# Fitting an antibody to a YhcG N-terminal domain-containing protein

A surface that mixes oily and polar groups poses two problems: a binder must cover the hydrophobic side chains closely, and it must compensate any polar group it strips of water. This site, on a YhcG N-terminal domain-containing protein from Eubacteriales, presents both across its helices and an adjoining loop. The binder is an antibody Fv. All structures and binding effects here are model predictions, and experiments might show otherwise.

Target: MADREVGFVVNDEYKAWIETIKSKIKHSQIKASVKVNYEMLDLYWDIGRDIVAKQKHAKWGDAFLTTMSRDLKKTFPNMSGFSVQNLKSIRYWYRFYNSDENGLQAVSQFAV

Starting Fv: VH: EVQLQESGPSLVKPSQTLSLTCSVTGDSINILFWSWIRKFPGNKLEYMGYIDILGRSEYHPSLKSRISITRDTSKNQHYLQLSSVTTEDTATYYCANLNEPYWGEGTLVTVSA VL: DIVLTQSPATLSVTPGDSVSLSCRASQSVSTDLHWYQQKSHESPRLLIKYASTLDSGIPSRFSGSGSGTDFTLSINSVETEDFGMYFCQQSYEMPYTFGGGTKLEIK

Folding the sequences together gives this model.
């Protein structure tokens, strides 16, 4: 029983999607460096929602988070928070505040 | 780059409230969760709980009735309060993020009459 | 909460010996199981993440295996700097939990 690696194969959907994430991070960096933490909250919500959606609809397993972590660390080497576990925590955070219903309903229940 | 430092009293009397501060320095804007962990004299580790970026906390069930984890985002600080302490709460207390991970240096708190 | 049970509690070895440490989870944690080393008067140090991935800067004599509920940390040819405490930690669900620890000590 040798080591088994179930890897994610990078495809055109992933390549296009990861570029949108990189753009959102870059935009949020500019806003956060000047303004309030709320832009980073919006970013984390978007990332968490996208991760959940890709796993549900595009059948991406957790292995793509390793690829995503690597890509983000390469693009933003001076930023912390792009570990695989932090990406999973963003997904957990989104799921916690987003019930099986509308995400706004879940956020309103726990934001107070 | 990110550094964590615990501070607070090193000696607390039984029945009092243990209060500790974690000061975070460095680029931590992307960190969602801040945790408190303690190590008992038998070298056992206990994950006490965490606070998220929205200020919501979750606690280890055994501590739920006497623990509070809070924050002050303007000071980039997180706080641990543990009420009604006994000598069994003597431990080294760490603030941490277990995702990257980052660990503070730890602070020994002794509960003694 | 997910309980992690480590065995043995203490492992006495001579430098050069090879050893395996066990961590068993009360329910499946997939591969979300990590191994820490803690020496006296130091903060914990991540060794293995996600059951089998060496953290940066960790010697190749350390390795990890397992998934689901049964996990193993192996040290090939123990060195004197390896003595100390070893903890497993799960990140499958909040709150995270730690195993009870295994003390690796010189025989």
């Amino acid at each position: 029983m040798a080591d088994r690696e179930v890897g994610f194969v990078v495809n055109d959907e992933y390549k296009a999607w990861i570029e949108t994430i990189k753009s959102k991070i870059k935009h949020s960096q500019i806003k956060a460096s000047v303004k309030v933490n709320y832009e980073m909250l919006d970013l984390y919500w978007d990332i968490g929602r996208d991760i959940v959606a890709k796993q549900k609809h595009a059948k991406w397993g957790d292995a793509f988070l390793t690829t995503m972590s690597r890509d983000l660390k390469k693009t933003f080497p001076n930023m912390s928070g792009f570990s695989v576990q932090n990406l999973k925590s963003i997904r957990y955070w989104y799921r916690f505040y987003n019930s099986d219903e509308n995400g706004l309903q879940a956020v309103s229940q726990f934001a107070v | 780059e990110v550094q964590l430092q615990e501070s607070g009293p090193s000696l607390v009397k039984p029945s009092q409230t243990l209060s500790l501060t974690c000061s975070v320095t460095g680029d931590s804007i992307n960190i969602l969760f801040w945790s408190w962990i303690r190590k008992f004299p038998g070298n056992k580790l206990e994950y006490m709980g965490y606070i998220d970026i929205l200020g919501r906390s979750e606690y280890h069930p055994s501590l739920k009735s006497r623990i509070s984890i809070t924050r002050d985002t303007s000071k980039n600080q997180h706080y641990l309060q543990l009420s009604s302490v006994t000598t069994e709460d003597t431990a080294t207390y760490y603030c941490a993020n277990l995702n990257e991970p980052y660990w503070g240096e730890g602070t020994l708190v002794t509960v003694s009459a | 909460d997910i309980v992690l049970t480590q065995s043995p509690a203490t492992l006495s070895v001579t430098p050069g010996d090879s050893v395996s440490l066990s961590c068993r989870a009360s329910q499946s944690v997939s591969t979300d199981l990590h191994w820490y080393q803690q020496k006296s008067h130091e903060s914990p140090r991540l060794l293995i993440k996600y059951a089998s991935t060496l953290d940066s800067g960790i010697p190749s004599r350390f390795s990890g295996s397992g998934s689901g509920t049964d996990f193993t940390l192996s040290i090939n040819s123990v060195e004197t700097e390896d003595f100390g405490m070893y903890f497993c930690q799960q990140s499958y669900e909040m709150p995270y939990t730690f195993g009870g620890g295994t003390k690796l000590e010189i025989k």

Binder residues are labelled VH or VL and numbered sequentially along each chain. Unlabelled residues belong to the target. Each variant is made from and compared with the working design, the best so far.

## CDR-H2 and the hydrophobic patch

The first variant combines VH Ser28Pro, VH Ile53Thr and VL Met94Ile, and its predicted effect on binding is neutral. VH Ile53 rests against Leu41, Tyr44 and Trp93, which the smaller, more polar threonine hardly reaches. New packing, including VL Ile94 against Tyr92, may offset that loss. The starting design stays.

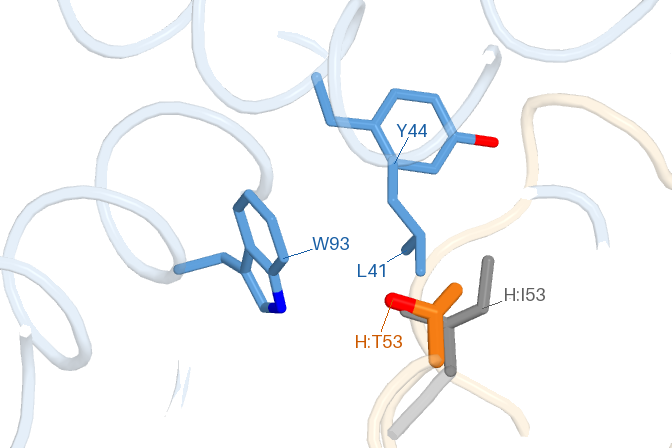
VH Ile53Thr beside Leu41, Tyr44 and Trp93, with the old side chain gray, the new one orange and target residues blue. Only one of the repeated predictions is pictured each time, with dashes for its possible hydrogen bonds; the text goes by what most predictions agree on, which may be fewer bonds.

With VH Ile29Val, VH Leu54Pro and VL Asp32Val, the Fv is predicted to bind more weakly than the working design. Originally, VH Ile29 contacts Met40, VH Leu54 covers Leu41, Trp93 and Tyr97, and VL Asp32 forms a salt bridge with Lys88. The variant cannot be placed reliably, so a proline-distorted loop and a lost charge pair are only possible causes.

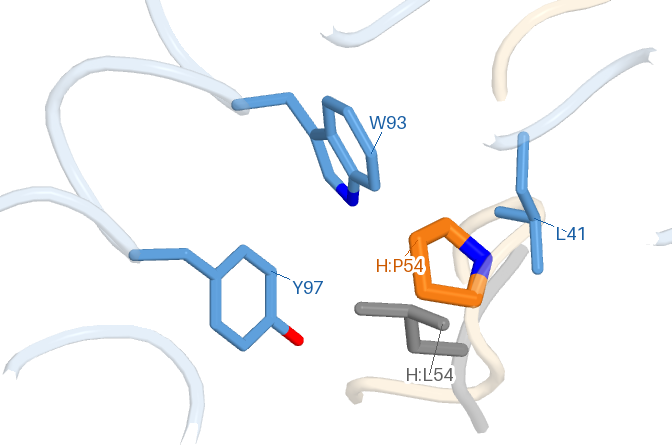
VH Leu54Pro, overlaid on the working design's pose, near Leu41, Trp93 and Tyr97.

VH Ile53Tyr with VH Tyr102Asn is modelled as a probable wash. The new tyrosine gives up Trp93 but reaches Met40 and hydrogen-bonds to the Asn37 backbone, plausibly an even trade. VH position 102 loses only a glancing contact with Ser80. Neither mutation is kept.

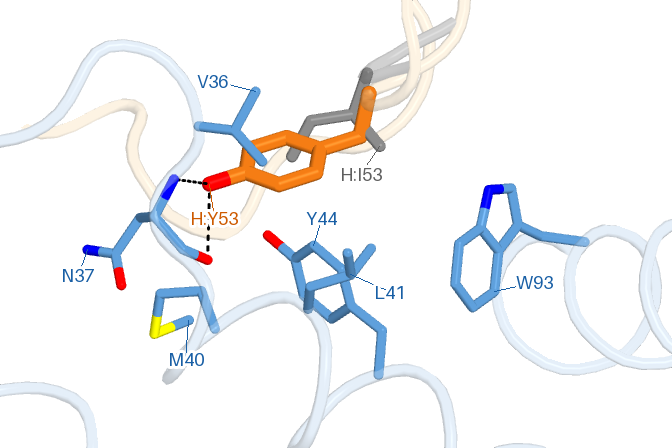
VH Ile53Tyr among Asn37, Met40, Leu41, Tyr44 and Trp93.

## The polar stretch and its aromatic neighbors

The predicted effect of VH Asn99His with VL Tyr96Asn is unfavorable. VH Asn99, in CDR-H3, hydrogen-bonds to Ser83 through its backbone and also bonds to Ser89, while VL Tyr96 bonds to Gln85. A bulkier histidine and a shorter asparagine could disrupt this network, though the variant's pose is too uncertain to tell.

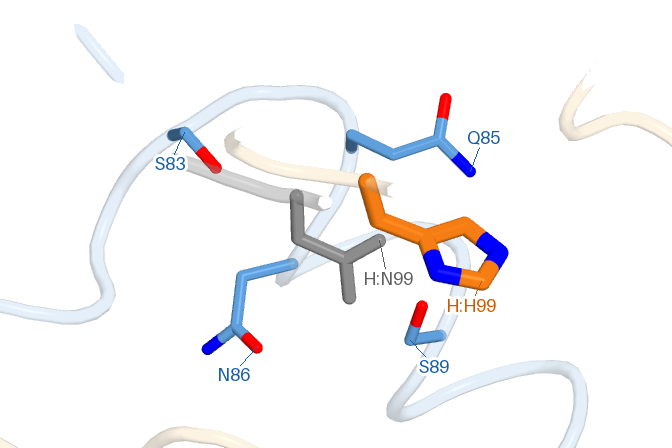
VH Asn99His, overlaid on the working design's pose, near Ser83, Gln85, Asn86 and Ser89.

An Fv carrying VH Leu54Phe and VL Asp32Asn is expected to bind more weakly than the working design. No dependable pose emerges. Phenylalanine may crowd the space beside Trp93 and Tyr97, and asparagine lacks the charge that pairs with Lys88. Because these positions again change together, their effects cannot be separated.

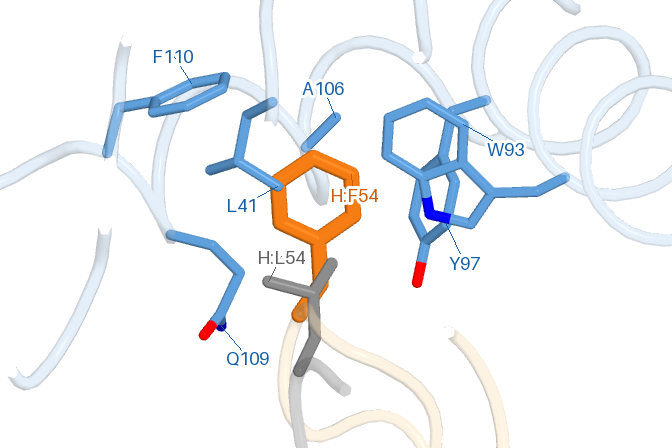
VH Leu54Phe with Leu41, Trp93, Tyr97 and Phe110.

## Around the target loop

VH Asn30Gln with VL Tyr50Arg is modelled as a probable improvement. In CDR-H1, the longer glutamine keeps a backbone hydrogen bond to Tyr44 and exchanges the other bonds for packing against Met40, Met79 and Ser80. In CDR-L2, arginine retains contact with Val84 but loses tyrosine's bonds to Gln85. The added packing may outweigh the lost bonds, and both mutations enter the working design.

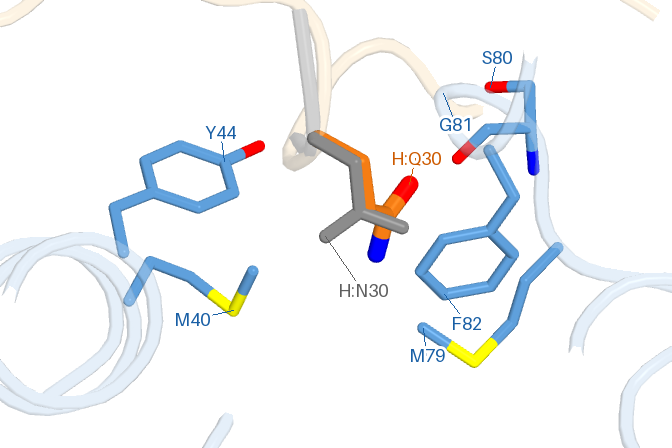
VH Asn30Gln beside Met40, Tyr44, Met79 and Ser80.

VH Tyr102Arg, made alone, has a favorable predicted effect and is carried forward. The tyrosine only grazes Ser80, and arginine finds no lasting partner. Nearby, VH Asn99 gains a hydrogen bond to Asn86 while VH Glu100 loses one to Ser83. These contacts do not clearly explain the gain.

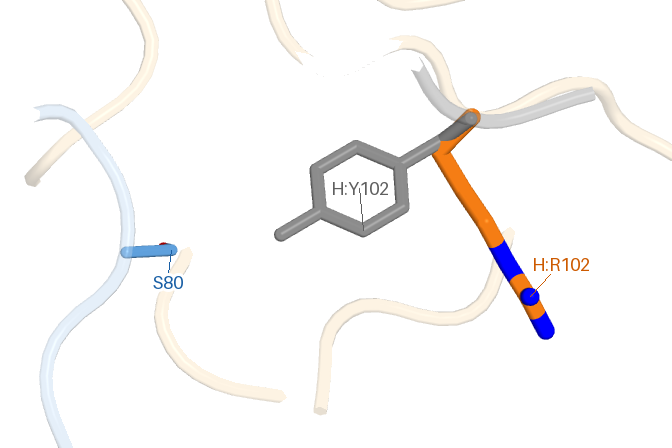
VH Tyr102Arg near Ser80.

## The helical face around Leu41

With VH Ile53Leu, the reversion VH Arg102Tyr and VL Pro95Leu, the Fv is predicted to bind far more strongly, and it becomes the working design. VH Leu53 keeps Leu41 and Trp93 but releases Tyr44. CDR-H1 also loses contacts with Tyr44, as VH Ser28 bonds to Asn37 and VH Gln30 settles against Asn37 and Leu41. Leucine branches farther from the backbone than isoleucine, which may permit this rearrangement. However, VH Tyr102 and VL Leu95, despite little or no target contact, could contribute through loop shape.

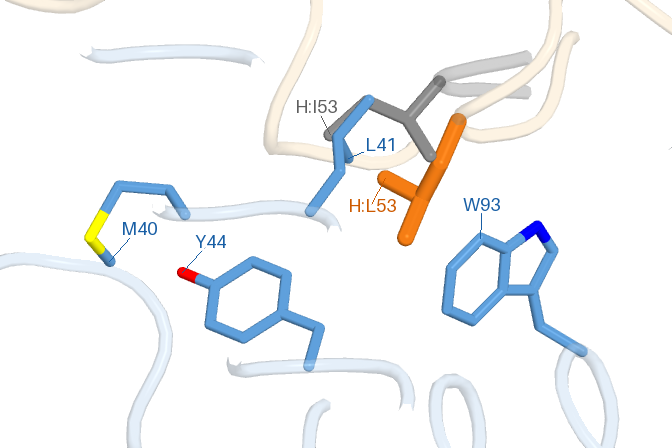
VH Ile53Leu among Met40, Leu41, Tyr44 and Trp93.

Together, VH Ser28Tyr, VH Tyr50Phe and VH Leu53Ile give a probable impairment in computed binding. Isoleucine regains Tyr44, but VH position 28 loses its bond to Asn37, and VH Gln30 leaves Leu41. Either ring at VH position 50 merely brushes Tyr92. Partly undoing the new CDR-H1 arrangement is a plausible cause.

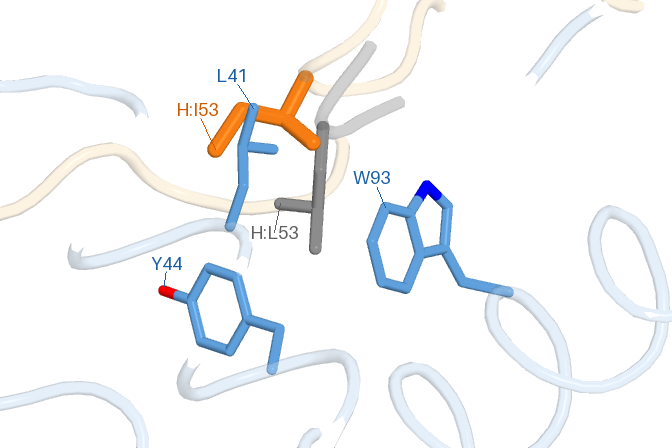
VH Leu53Ile beside Leu41, Tyr44 and Trp93.

## The VL loops at Gln85

The predicted effect of VL Ser91Leu is strongly unfavorable. This CDR-L3 serine engages Gln85 through backbone and side-chain hydrogen bonds, whereas leucine only lies against it. The pose shifts, and CDR-H1 loses bonds to Asn37 and Ser80. A bulky hydrophobic group appears to fit poorly at this polar spot.

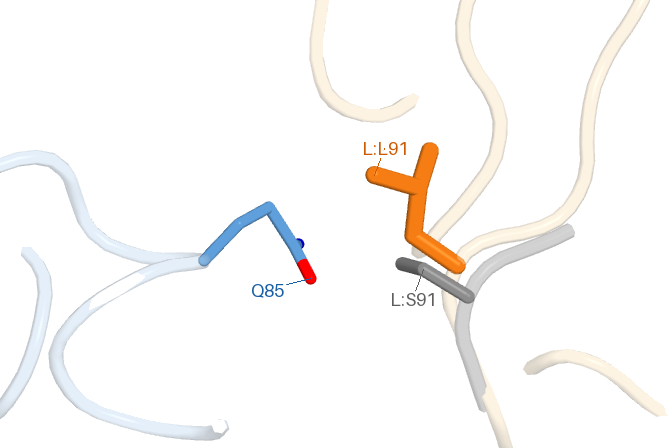
VL Ser91Leu beside Gln85.

A variant with VH Pro101Asn and VL Arg50Tyr is expected to bind about as strongly as the working design. Tyrosine restores its hydrogen bonds to Gln85, while VH position 101 makes no steady contact before or after. The bonds may simply repay the cost of displacing water. The variant is set aside.

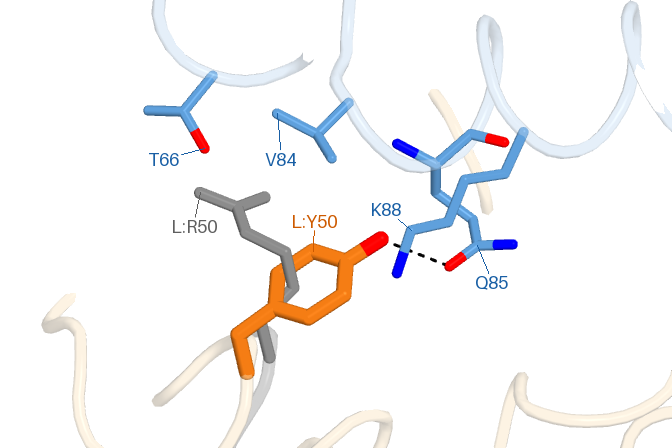
VL Arg50Tyr with Thr66, Val84, Gln85 and Lys88.

Combining VH Ser57Ala with VH Pro101Asn and VL Arg50Tyr is modelled as a probable wash. Tyrosine again bonds to Gln85, and neither residue at VH position 57 engages the target, so that hydroxyl seems dispensable. The working design is unchanged.

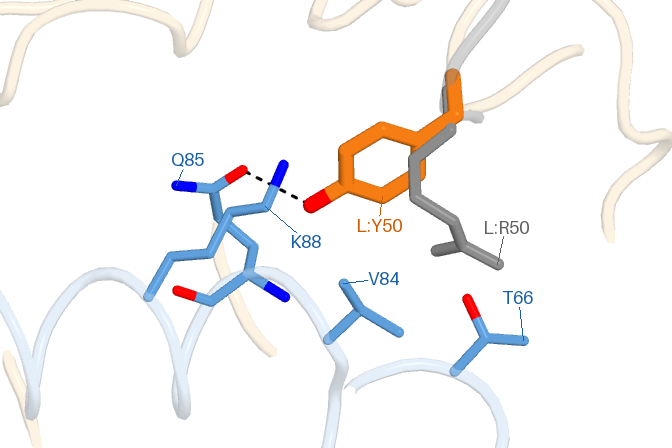
VL Arg50Tyr in the variant containing VH Ser57Ala, near Val84, Gln85 and Lys88.

## The VH loops around Ser89

VH Asn99Asp with VH Glu100Tyr has a strongly unfavorable predicted effect. Aspartate preserves most of asparagine's contacts but loses the hydrogen bond to Asn86. Tyrosine trades glutamate's bond to Ser83 for contacts with Ser80, Gly81 and Asn86. The Fv shifts, and CDR-H1 loses contacts with Asn37. The relocated charge, the large ring or both could be responsible.

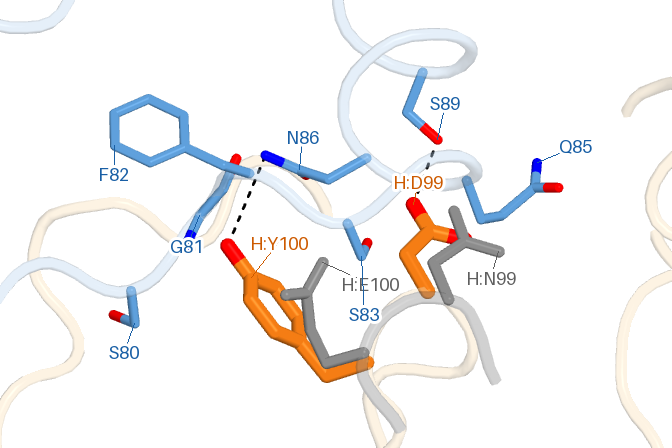
VH Asn99Asp and VH Glu100Tyr near Ser80, Gly81, Ser83, Asn86 and Ser89.

With VH Phe33Gly, VH Leu53Met and VH Arg56Ser, predicted binding is far weaker than in the working design. Glycine removes the ring that covers Ser89 and Trp93, methionine leaves Trp93 for Met40 and Tyr44, and serine scarcely reaches arginine's partners, Phe96 and Tyr97. The pose moves, probably because so much aromatic surface is uncovered at once.

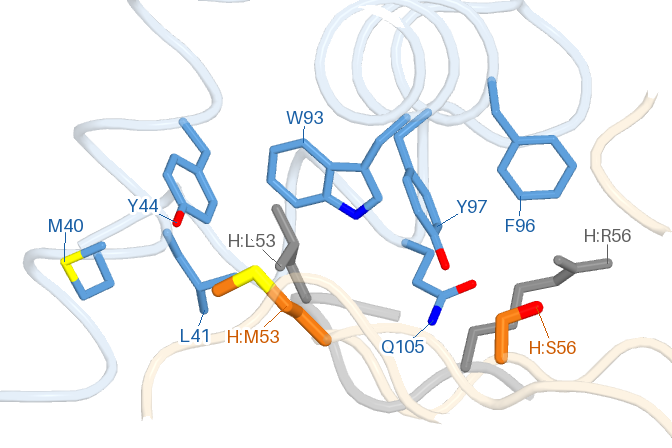
VH Leu53Met and VH Arg56Ser with Met40, Leu41, Tyr44, Trp93, Phe96 and Tyr97.

## CDR-L3 and Gln85

VL Ser91Asn is a probable wash in computed binding and is not adopted. Like leucine, asparagine touches Gln85 without serine's hydrogen bonds. VL Tyr96 also loses its bond to Gln85, while VL His34 gains contact there. Lost bonds alone therefore seem insufficient to explain the leucine result, and size or polarity probably matters more.

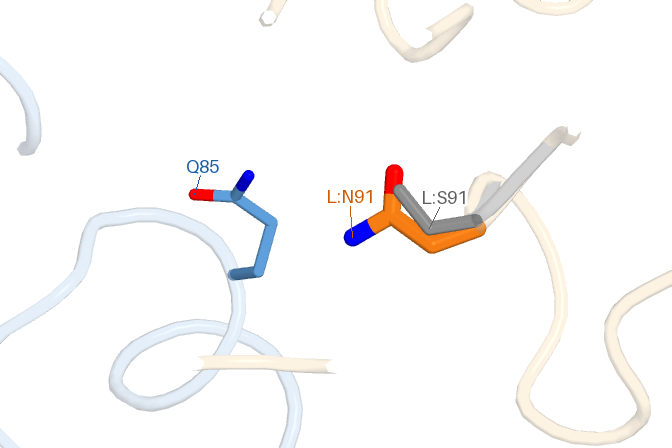
VL Ser91Asn beside Gln85, with the working design overlaid on the variant's pose.

## The whole interface

The best design comes from the eighth variant and is predicted to bind far more strongly than the start. It carries VH Asn30Gln, VH Ile53Leu, VL Tyr50Arg and VL Pro95Leu.

Final Fv: VH: EVQLQESGPSLVKPSQTLSLTCSVTGDSIQILFWSWIRKFPGNKLEYMGYIDLLGRSEYHPSLKSRISITRDTSKNQHYLQLSSVTTEDTATYYCANLNEPYWGEGTLVTVSA VL: DIVLTQSPATLSVTPGDSVSLSCRASQSVSTDLHWYQQKSHESPRLLIKRASTLDSGIPSRFSGSGSGTDFTLSINSVETEDFGMYFCQQSYEMLYTFGGGTKLEIK

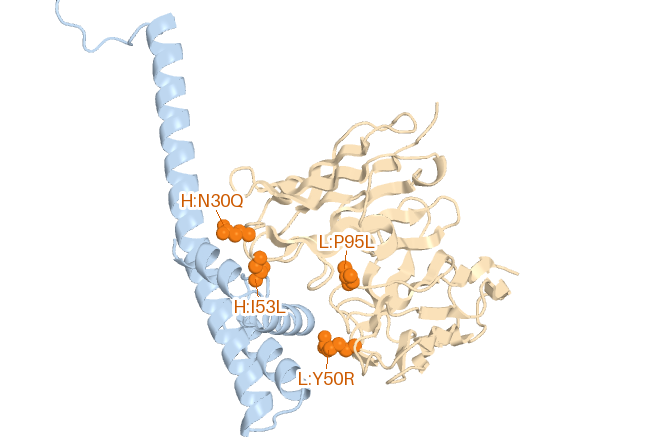
The final complex, with the target pale blue, the binder pale orange and side chains that differ from the start as orange spheres.

On the patch formed by Leu41, Trp93, Phe96 and Tyr97, the predictions favor substantial packing: leucines at VH 53 and 54, an aromatic ring at VH 33 and a long arginine at VH 56. At Asn37 they favor hydrogen-bonding partners, supplied by VH Ser28 and VH Gln30. The polar stretch from Ser83 to Ser89 is matched by a neutral amide at VH 99, glutamate at VH 100, tyrosine at VL 96, a small polar residue at VL 91 and an acid at VL 32 facing Lys88. VL 50 appears to accept arginine or tyrosine.

The clearest thing to avoid is a bulky hydrophobic residue such as leucine at VL 91. With less certainty about individual mutations, the predictions also disfavor stripping side chains from the aromatic patch, placing proline or phenylalanine at VH 54 while neutralizing VL Asp32, and rearranging charge and bulk at VH 99 and 100.